Changing a nanobody against an Odoribacter thioredoxin domain-containing protein

Target, a thioredoxin domain-containing protein from Odoribacter: MRYFLIILLALGLSGKTTWAQVGEKVGEVKVLNVKNDTINLPMLGKEALLIFYQDPGHASQNEDLQDYFKAHPMNSSKIESYGVVNMAAAPLIPNGMIKRMARKRTRGTNAQVYFDPNNYLSRGWNLGDVNNASCVIAVDKDRIIRFFKAGQVTPAEMQQVIEWVNQNK

Starting nanobody, numbered sequentially along the chain: QVQLVESGGGLVQAGGSLRLSCAASGITSNINSMGWYRQAPGKERELVAGIIVGSDLKYYADSVKGRFTISRDNAKNTVYLQMNSLKPEDTAVYYCAAADSSRGGTIYWGQGTQVTVSS

The predicted pose of the binder on its target:
Amino acid sequence: MRYFLIILLALGLSGKTTWAQVGEKVGEVKVLNVKNDTINLPMLGKEALLIFYQDPGHASQNEDLQDYFKAHPMNSSKIESYGVVNMAAAPLIPNGMIKRMARKRTRGTNAQVYFDPNNYLSRGWNLGDVNNASCVIAVDKDRIIRFFKAGQVTPAEMQQVIEWVNQNK
Amino acid sequence: QVQLVESGGGLVQAGGSLRLSCAASGITSNINSMGWYRQAPGKERELVAGIIVGSDLKYYADSVKGRFTISRDNAKNTVYLQMNSLKPEDTAVYYCAAADSSRGGTIYWGQGTQVTVSS
């Protein structure tokens, strides 16, 4: 009941809100690792997750938030963060270049990056059309979305994400 | 829904320069990237260069990096490829491509323009 009220407030804050966002329970999604093996989205349902779901052509939209966590590592077994590249959003960029771009974005970190070749994450989680966006997704250990933004987070939204991460360490 | 028209191809001596243009027309509001591919006889179509609309991201095949420059006129939905220091191995049909930001990313192709680099 408490979370239902939080969901209603979050829906009131976004003009882009879709039905499968804050408060929705999400299911398993297949992604590719760097070796092109098909795997389940890592640690879903086991840890809290902060996921950066990114169009390769717009991956820098949330660089400030990513840089924050480079400087302030989570250092917890209860939460994990990683990137998922929305490859279908940039069909003109060859896969080898997409991997090189993703490596550059994660340079100097232990962050893992996975690949979504065909909108599996956006369709599976009903995120809507998130092409042209770097998405920030917070999912708790019970597979409930607690934060979602397609595009650059505002300073207030960045603070929300940081606070949520600190609460789930 | 999107038409692409290439121009600027032709015959040039090795070491010379050419500038290709590609104009996009039709329903262009959802184009999120444009670029150039090329195909030599008996070979597969390969990336040359690309640009992301709405960002400064540009990318190049290793074989052309430092010699070719992609640019875009935002007001005209036109992309350019400045090709300098041309080599005989750059001889190919050059195709303009554009990707729609719609779900799944539809790719539109031009008819191609021949570039021939003589030794």

Every structure and binding effect here is predicted by computer, and none is measured.

Q: With valine in place of Ala97 and aspartate in place of Gly104, both in CDR3, would the nanobody lose predicted grip on the target?

A: Yes, its predicted grip loosens sharply against the reference, meaning the best design so far, here the starting one. Ala97 rests against target Leu92, while Gly104 has no steady partner. The candidate cannot be placed reliably on the target, and either change could be responsible.

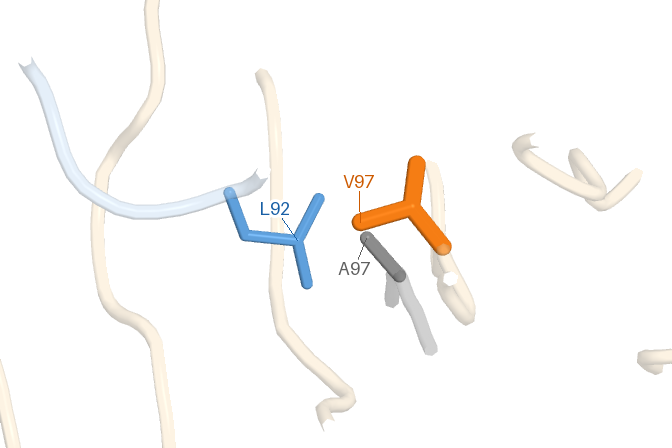
Valine in place of Ala97 near target Leu92, with the old side chain gray, the new one orange and target residues blue. Only one of the repeated predictions is pictured each time, with dashes for its possible hydrogen bonds; a bond that most other predictions lack is treated as absent in the text.

Q: Suppose only gains in predicted binding are worth keeping. Does tyrosine in place of Ser101 qualify?

A: It doesn't; predicted binding falls steeply. This CDR3 serine hydrogen-bonds to target Asn132 and, through its backbone, to target Asn131. Tyrosine leaves no dependable binding arrangement, perhaps because its ring is too bulky for that polar spot.

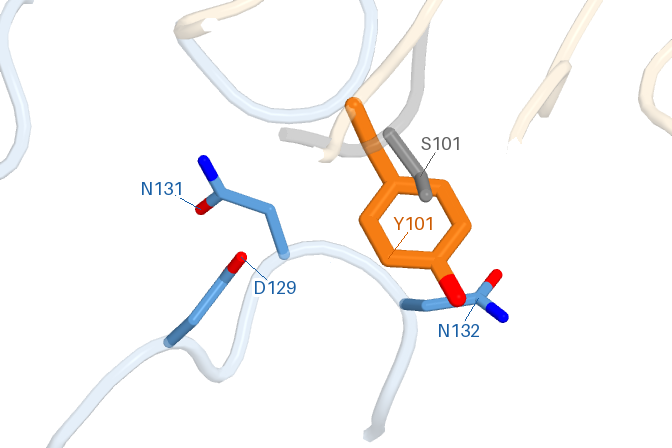
Tyrosine in place of Ser101, with target Asp129, Asn131 and Asn132.

Q: How do histidines in place of Ser55 and Ser101 affect affinity?

A: They probably lower it greatly. Ser55 in CDR2 only grazes target Gly57, whereas Ser101 bonds to the target's asparagines, and the candidate has no trustworthy placement. Another ring at 101 is a plausible culprit, but the changes are not separated.

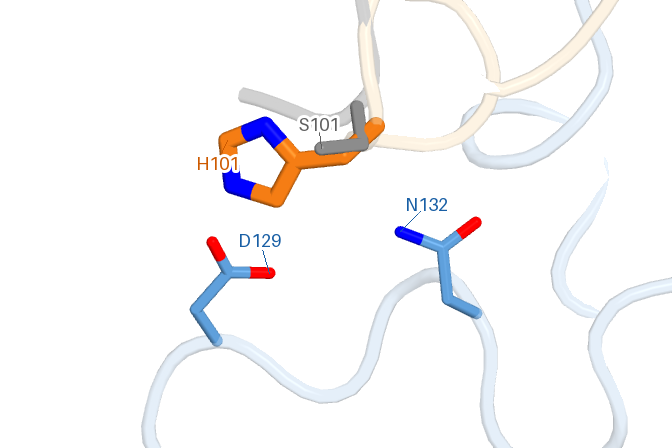
Histidine in place of Ser101, laid onto the reference's pose, with target Asp129 and Asn132.

Q: Does alanine in place of Leu57 damage predicted binding?

A: It does; predicted binding suffers badly. This CDR2 leucine only brushes target Pro56, Gly57 and Met101, yet trimming it makes the whole complex uncertain. Such light contacts hardly explain the loss, though hydrophobic bulk may matter here.

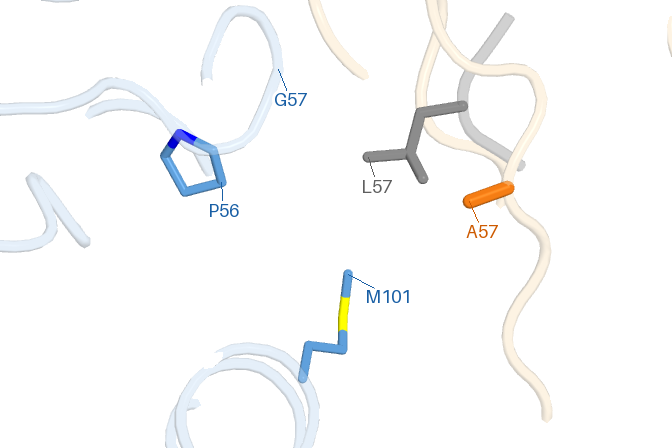
Alanine in place of Leu57, with target Pro56, Gly57 and Met101.

Q: Would threonine in place of Ile52 loosen the modelled grip?

A: Yes, the modelled grip is far looser. Ile52 in CDR2 lies against Gly57 and His58 in a target loop. With threonine no convincing complex emerges, possibly because the smaller side chain leaves that space underfilled.

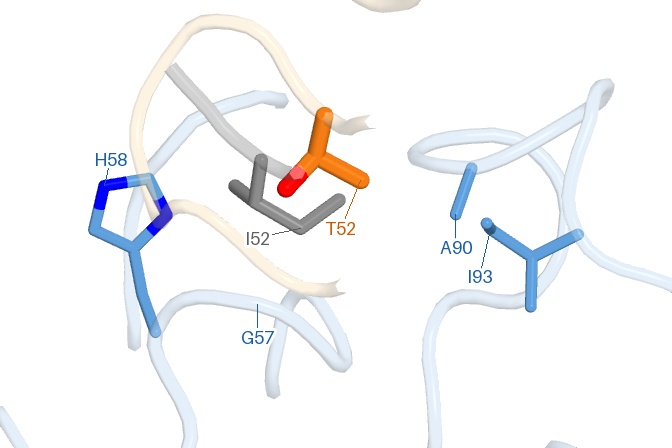
Threonine in place of Ile52, with target Gly57, His58, Ala90 and Ile93.

Q: Does leucine in place of Asn32 earn a place by improving predicted binding?

A: It doesn't; predicted binding drops a long way. Asn32 in CDR1 hydrogen-bonds to the backbone of target Ala89 and to target Asn132. Leucine is similar in size but lacks the amide, which likely explains why the candidate finds no reliable fit.

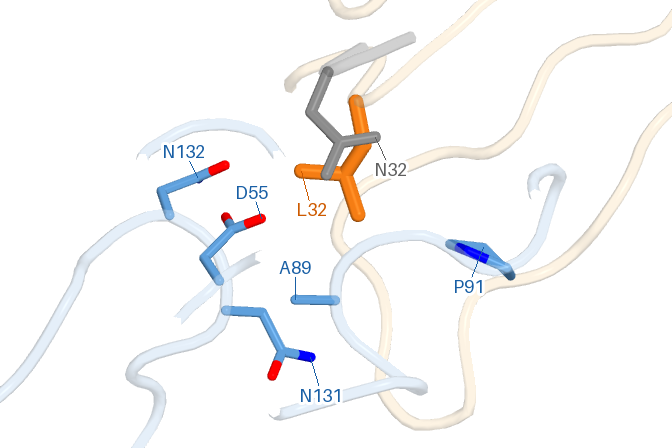
Leucine in place of Asn32, with target Asp55, Ala89, Pro91, Asn131 and Asn132.

Q: What does proline in place of Gly35 do to affinity?

A: It probably lowers it drastically. Gly35, at the end of CDR1, just reaches target Leu92, and with proline the placement becomes uncertain. Proline restricts the backbone and removes its amide hydrogen, so the nanobody's own shape may be disturbed.

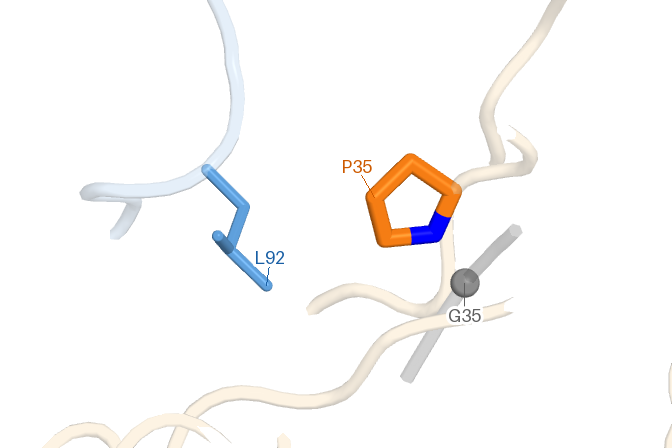
Proline in place of Gly35, with target Leu92.

Q: Is predicted binding harmed by glutamate in place of Ser33?

A: It isn't; predicted binding improves. The CDR1 serine hardly reaches target Leu92. Glutamate lies against target Ala90 and Leu92 and hydrogen-bonds to the Leu92 backbone. Its length seems to let it pack along this loop while its tip finds a polar partner. The candidate becomes the reference, carrying Glu33 forward.

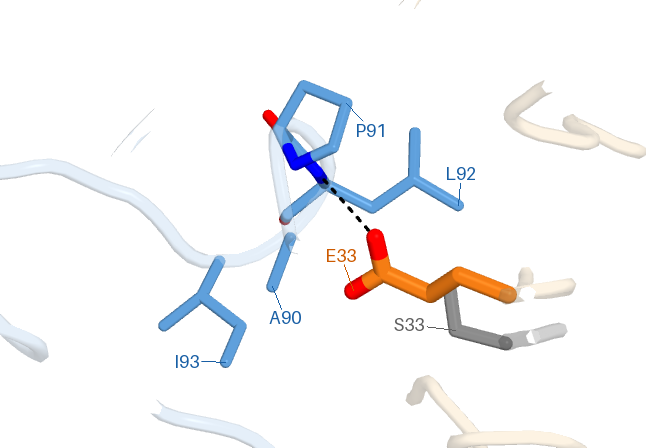
Glutamate in place of Ser33, with target Ala90, Pro91, Leu92 and Ile93.

Q: With proline in place of Gly54, would the predicted hold weaken?

A: Yes, the predicted hold weakens. Both residues make only glancing contact with target His58, so the contacts don't account for it. Proline may force an awkward bend on CDR2.

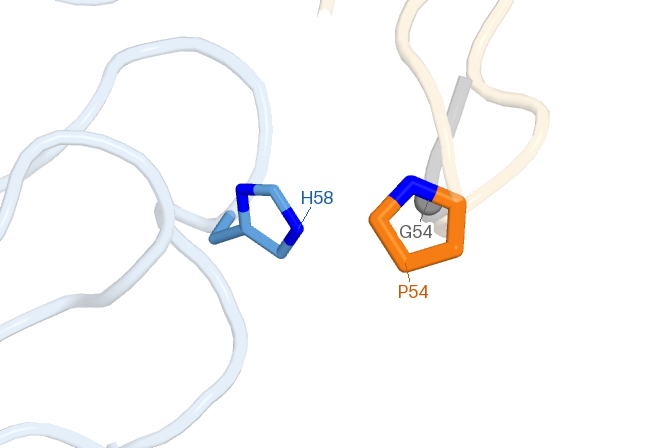
Proline in place of Gly54, with target His58.

Q: If a change must raise predicted binding, does asparagine in place of Gly104 pass?

A: It doesn't; predicted binding is about flat. In the present reference, this CDR3 glycine skims target Ala88 and Asn119, and asparagine adds a hydrogen bond to Asn119. That bond may merely replace one with water. The reference keeps glycine.

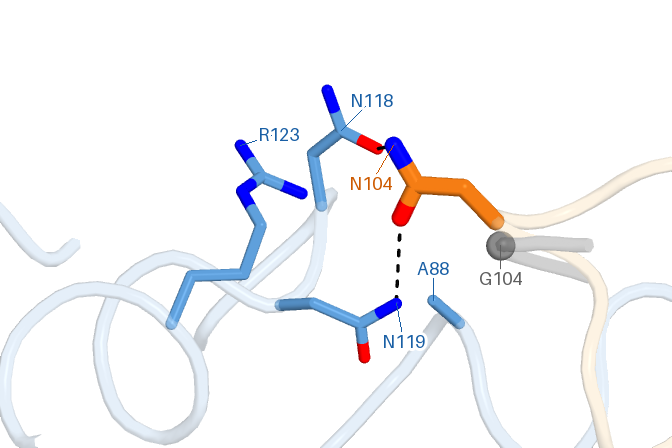
Asparagine in place of Gly104, with target Ala88, Asn118, Asn119 and Arg123.

Q: How does affinity respond to lysine in place of Ile52 together with phenylalanine in place of Leu57?

A: It probably rises. Ile52 rests on target Gly57. Lysine keeps that contact, forms a salt bridge with target Asp55 and hydrogen-bonds to the backbone of target Ala89. Where Leu57 brushes target Pro56 and Gly57, phenylalanine sits firmly against Gly57 and Met101. A long cationic side chain suits the acid and a broad ring suits the nonpolar surface, but neither can be credited alone. Both enter the new reference.

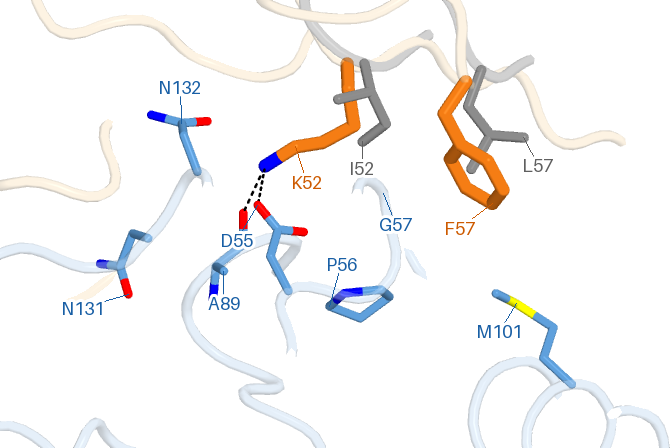
Lysine in place of Ile52 and phenylalanine in place of Leu57, with target Asp55, Pro56, Gly57, Ala89, Met101, Asn131 and Asn132.

Q: Do aspartate in place of Glu33 and glutamate in place of Tyr59 damage predicted binding?

A: They do; predicted binding suffers heavily. The shorter aspartate still meets target Leu92 but loses the bond to its backbone and the contact with target Ala90. Tyr59 in CDR2 covers target Leu92, Ile93 and Met97, whereas glutamate lies against target Met97 and Met101, putting a charge on a greasy surface. Either change could be costly.

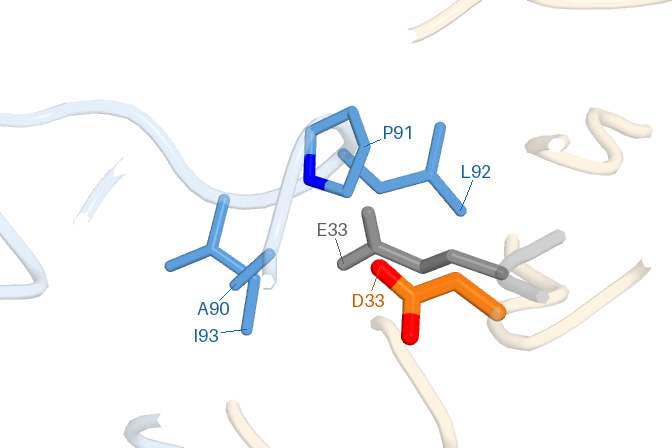
Aspartate in place of Glu33, with target Ala90, Pro91, Leu92 and Ile93.

Q: Would leucine in place of Asn32 plus arginine in place of Ser55 cost predicted grip?

A: Yes, the predicted grip loosens greatly. Leucine touches target Ala89 but gives up the hydrogen bond to its backbone. Ser55 grazes target Gly57 and His58, while arginine presses against His58 and hydrogen-bonds to it. Since Leu32 alone is very damaging in the starting design, it is the likelier cause, and arginine's own effect remains unknown.

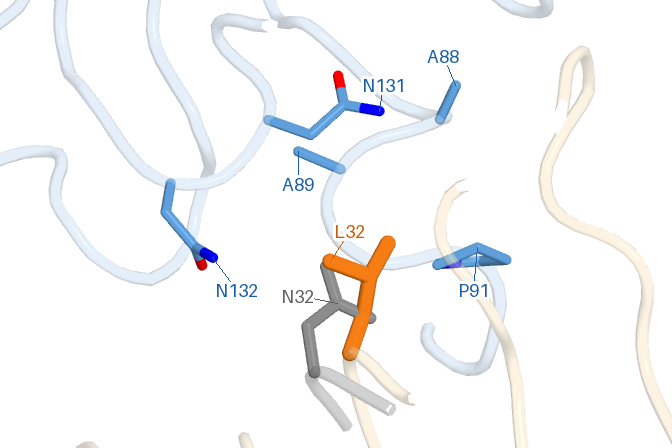
Leucine in place of Asn32, with target Ala88, Ala89, Pro91, Asn131 and Asn132.

Q: Does tyrosine in place of Ala99 qualify as a predicted gain?

A: It doesn't; predicted binding goes down. Ala99 in CDR3 sits against target Pro91. Tyrosine retains that contact and adds a hydrogen bond to the backbone of target Ala88, so the contacts don't explain the decline. The ring may crowd a space better suited to a methyl group.

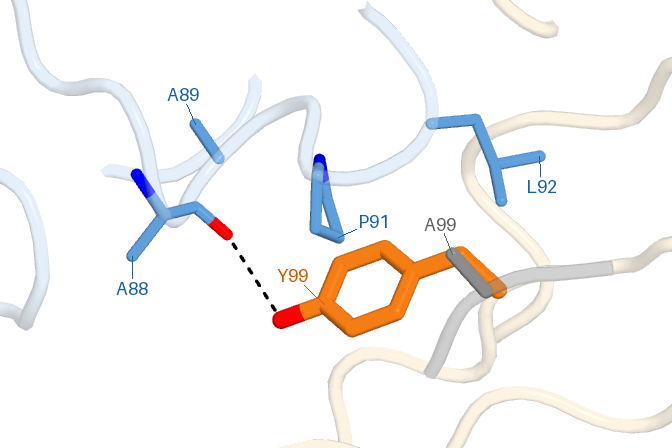
Tyrosine in place of Ala99, with target Ala88, Ala89, Pro91 and Leu92.

Q: How do aspartate in place of Glu33 and tyrosine in place of Ser101 shift affinity?

A: They probably lower it by a wide margin. Aspartate again keeps only its packing against target Leu92. Tyrosine lies against target Ala89 and Asn131, but the backbone hydrogen bond from position 101 to Asn131 is gone. Tyr101 is costly alone in the starting design, so aspartate's share is unclear.

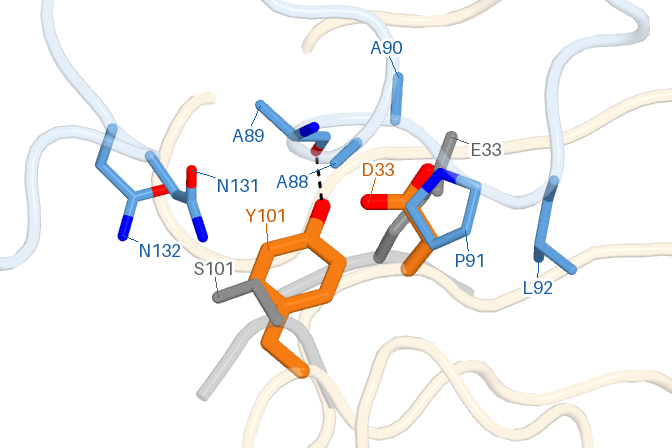
Tyrosine in place of Ser101 and aspartate in place of Glu33, with target Ala88, Ala89, Ala90, Pro91, Leu92, Asn131 and Asn132.

Q: Does leucine in place of Gly54 hurt predicted binding?

A: It doesn't; predicted binding improves. Gly54 has no lasting target contact in this reference, whereas leucine settles against target Asn132. It seems to fill unused space without constraining the backbone as proline does. Leu54 is carried into the new reference.

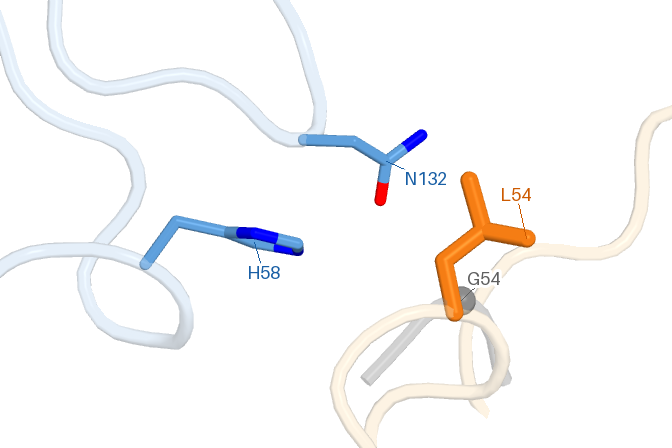
Leucine in place of Gly54, with target His58 and Asn132.

Q: With leucines in place of Lys52 and Tyr59, would the modelled grip slip?

A: Yes, the modelled grip slips badly. In the reference, Lys52 pairs with target Asp55, rests on target Gly57 and hydrogen-bonds to the target's Asn132 and Ala89 backbone. Tyr59 spans target Leu92, Ile93 and Met97. Leucine offers neither the charge nor the broad ring, and no dependable complex results. The loss cannot be divided between the changes.

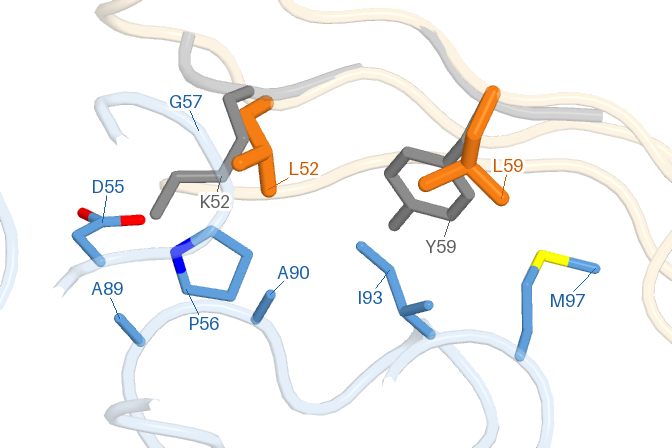
Leucines in place of Lys52 and Tyr59, with target Asp55, Pro56, Gly57, Ala89, Ala90, Ile93 and Met97.

Q: Is lysine in place of Gly105 worth keeping as a gain in predicted binding?

A: It isn't; predicted binding stays about level. This CDR3 glycine lightly touches target Ala88 and Pro91. Lysine lies against Ala88 and hydrogen-bonds to the backbone of target Pro117, but ordering its flexible chain may cancel the benefit. Glycine stays.

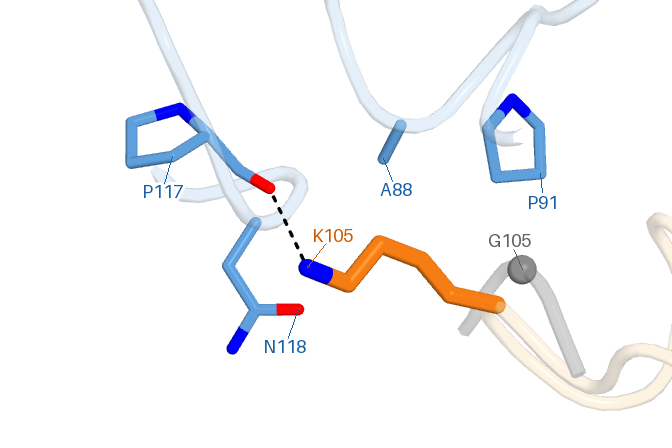
Lysine in place of Gly105, with target Ala88, Pro91, Pro117 and Asn118.

The best design overall has glutamate in place of Ser33, lysine in place of Ile52, leucine in place of Gly54 and phenylalanine in place of Leu57. It is predicted to bind far better than the starting nanobody, with a confidently modelled interface.

Final nanobody: QVQLVESGGGLVQAGGSLRLSCAASGITSNINEMGWYRQAPGKERELVAGIKVLSDFKYYADSVKGRFTISRDNAKNTVYLQMNSLKPEDTAVYYCAAADSSRGGTIYWGQGTQVTVSS

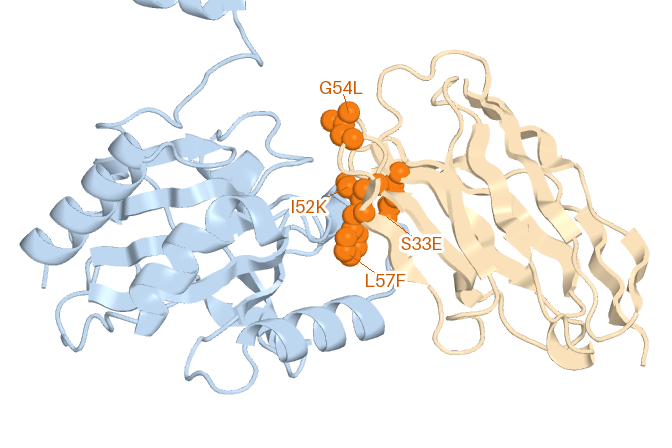
The whole final complex, with the target pale blue, the nanobody pale orange and side chains that differ from the start as orange spheres.

The predictions favor a binder that covers the target's Ala89 to Met97 stretch with nonpolar surface while bonding to its backbone. Nanobody Ala97, Ala99 and Ile107 meet target Pro91 or Leu92, framework Leu47 meets target Pro94 and Met97, and aromatic Tyr59 spans target Leu92, Ile93 and Met97. The backbone bonds come from the nanobody's Asn32 amide, long acidic Glu33 and framework Tyr37.

Beside that stretch, the predictions favor nanobody Lys52 reaching target Asp55, together with Phe57 against target Gly57 and Met101. Near target Asn131 and Asn132, they favor a small polar serine at nanobody position 101 and a leucine at 54.

In the nanobody, they argue against proline at 35 or 54, tyrosine at 99 or 101, leucine at 32, and shrinking 52 or 57. Shortening Glu33 and replacing Tyr59 also look risky, although both appear only in paired changes. Extra hydrogen bonds from 104 or 105 bring no clear predicted gain.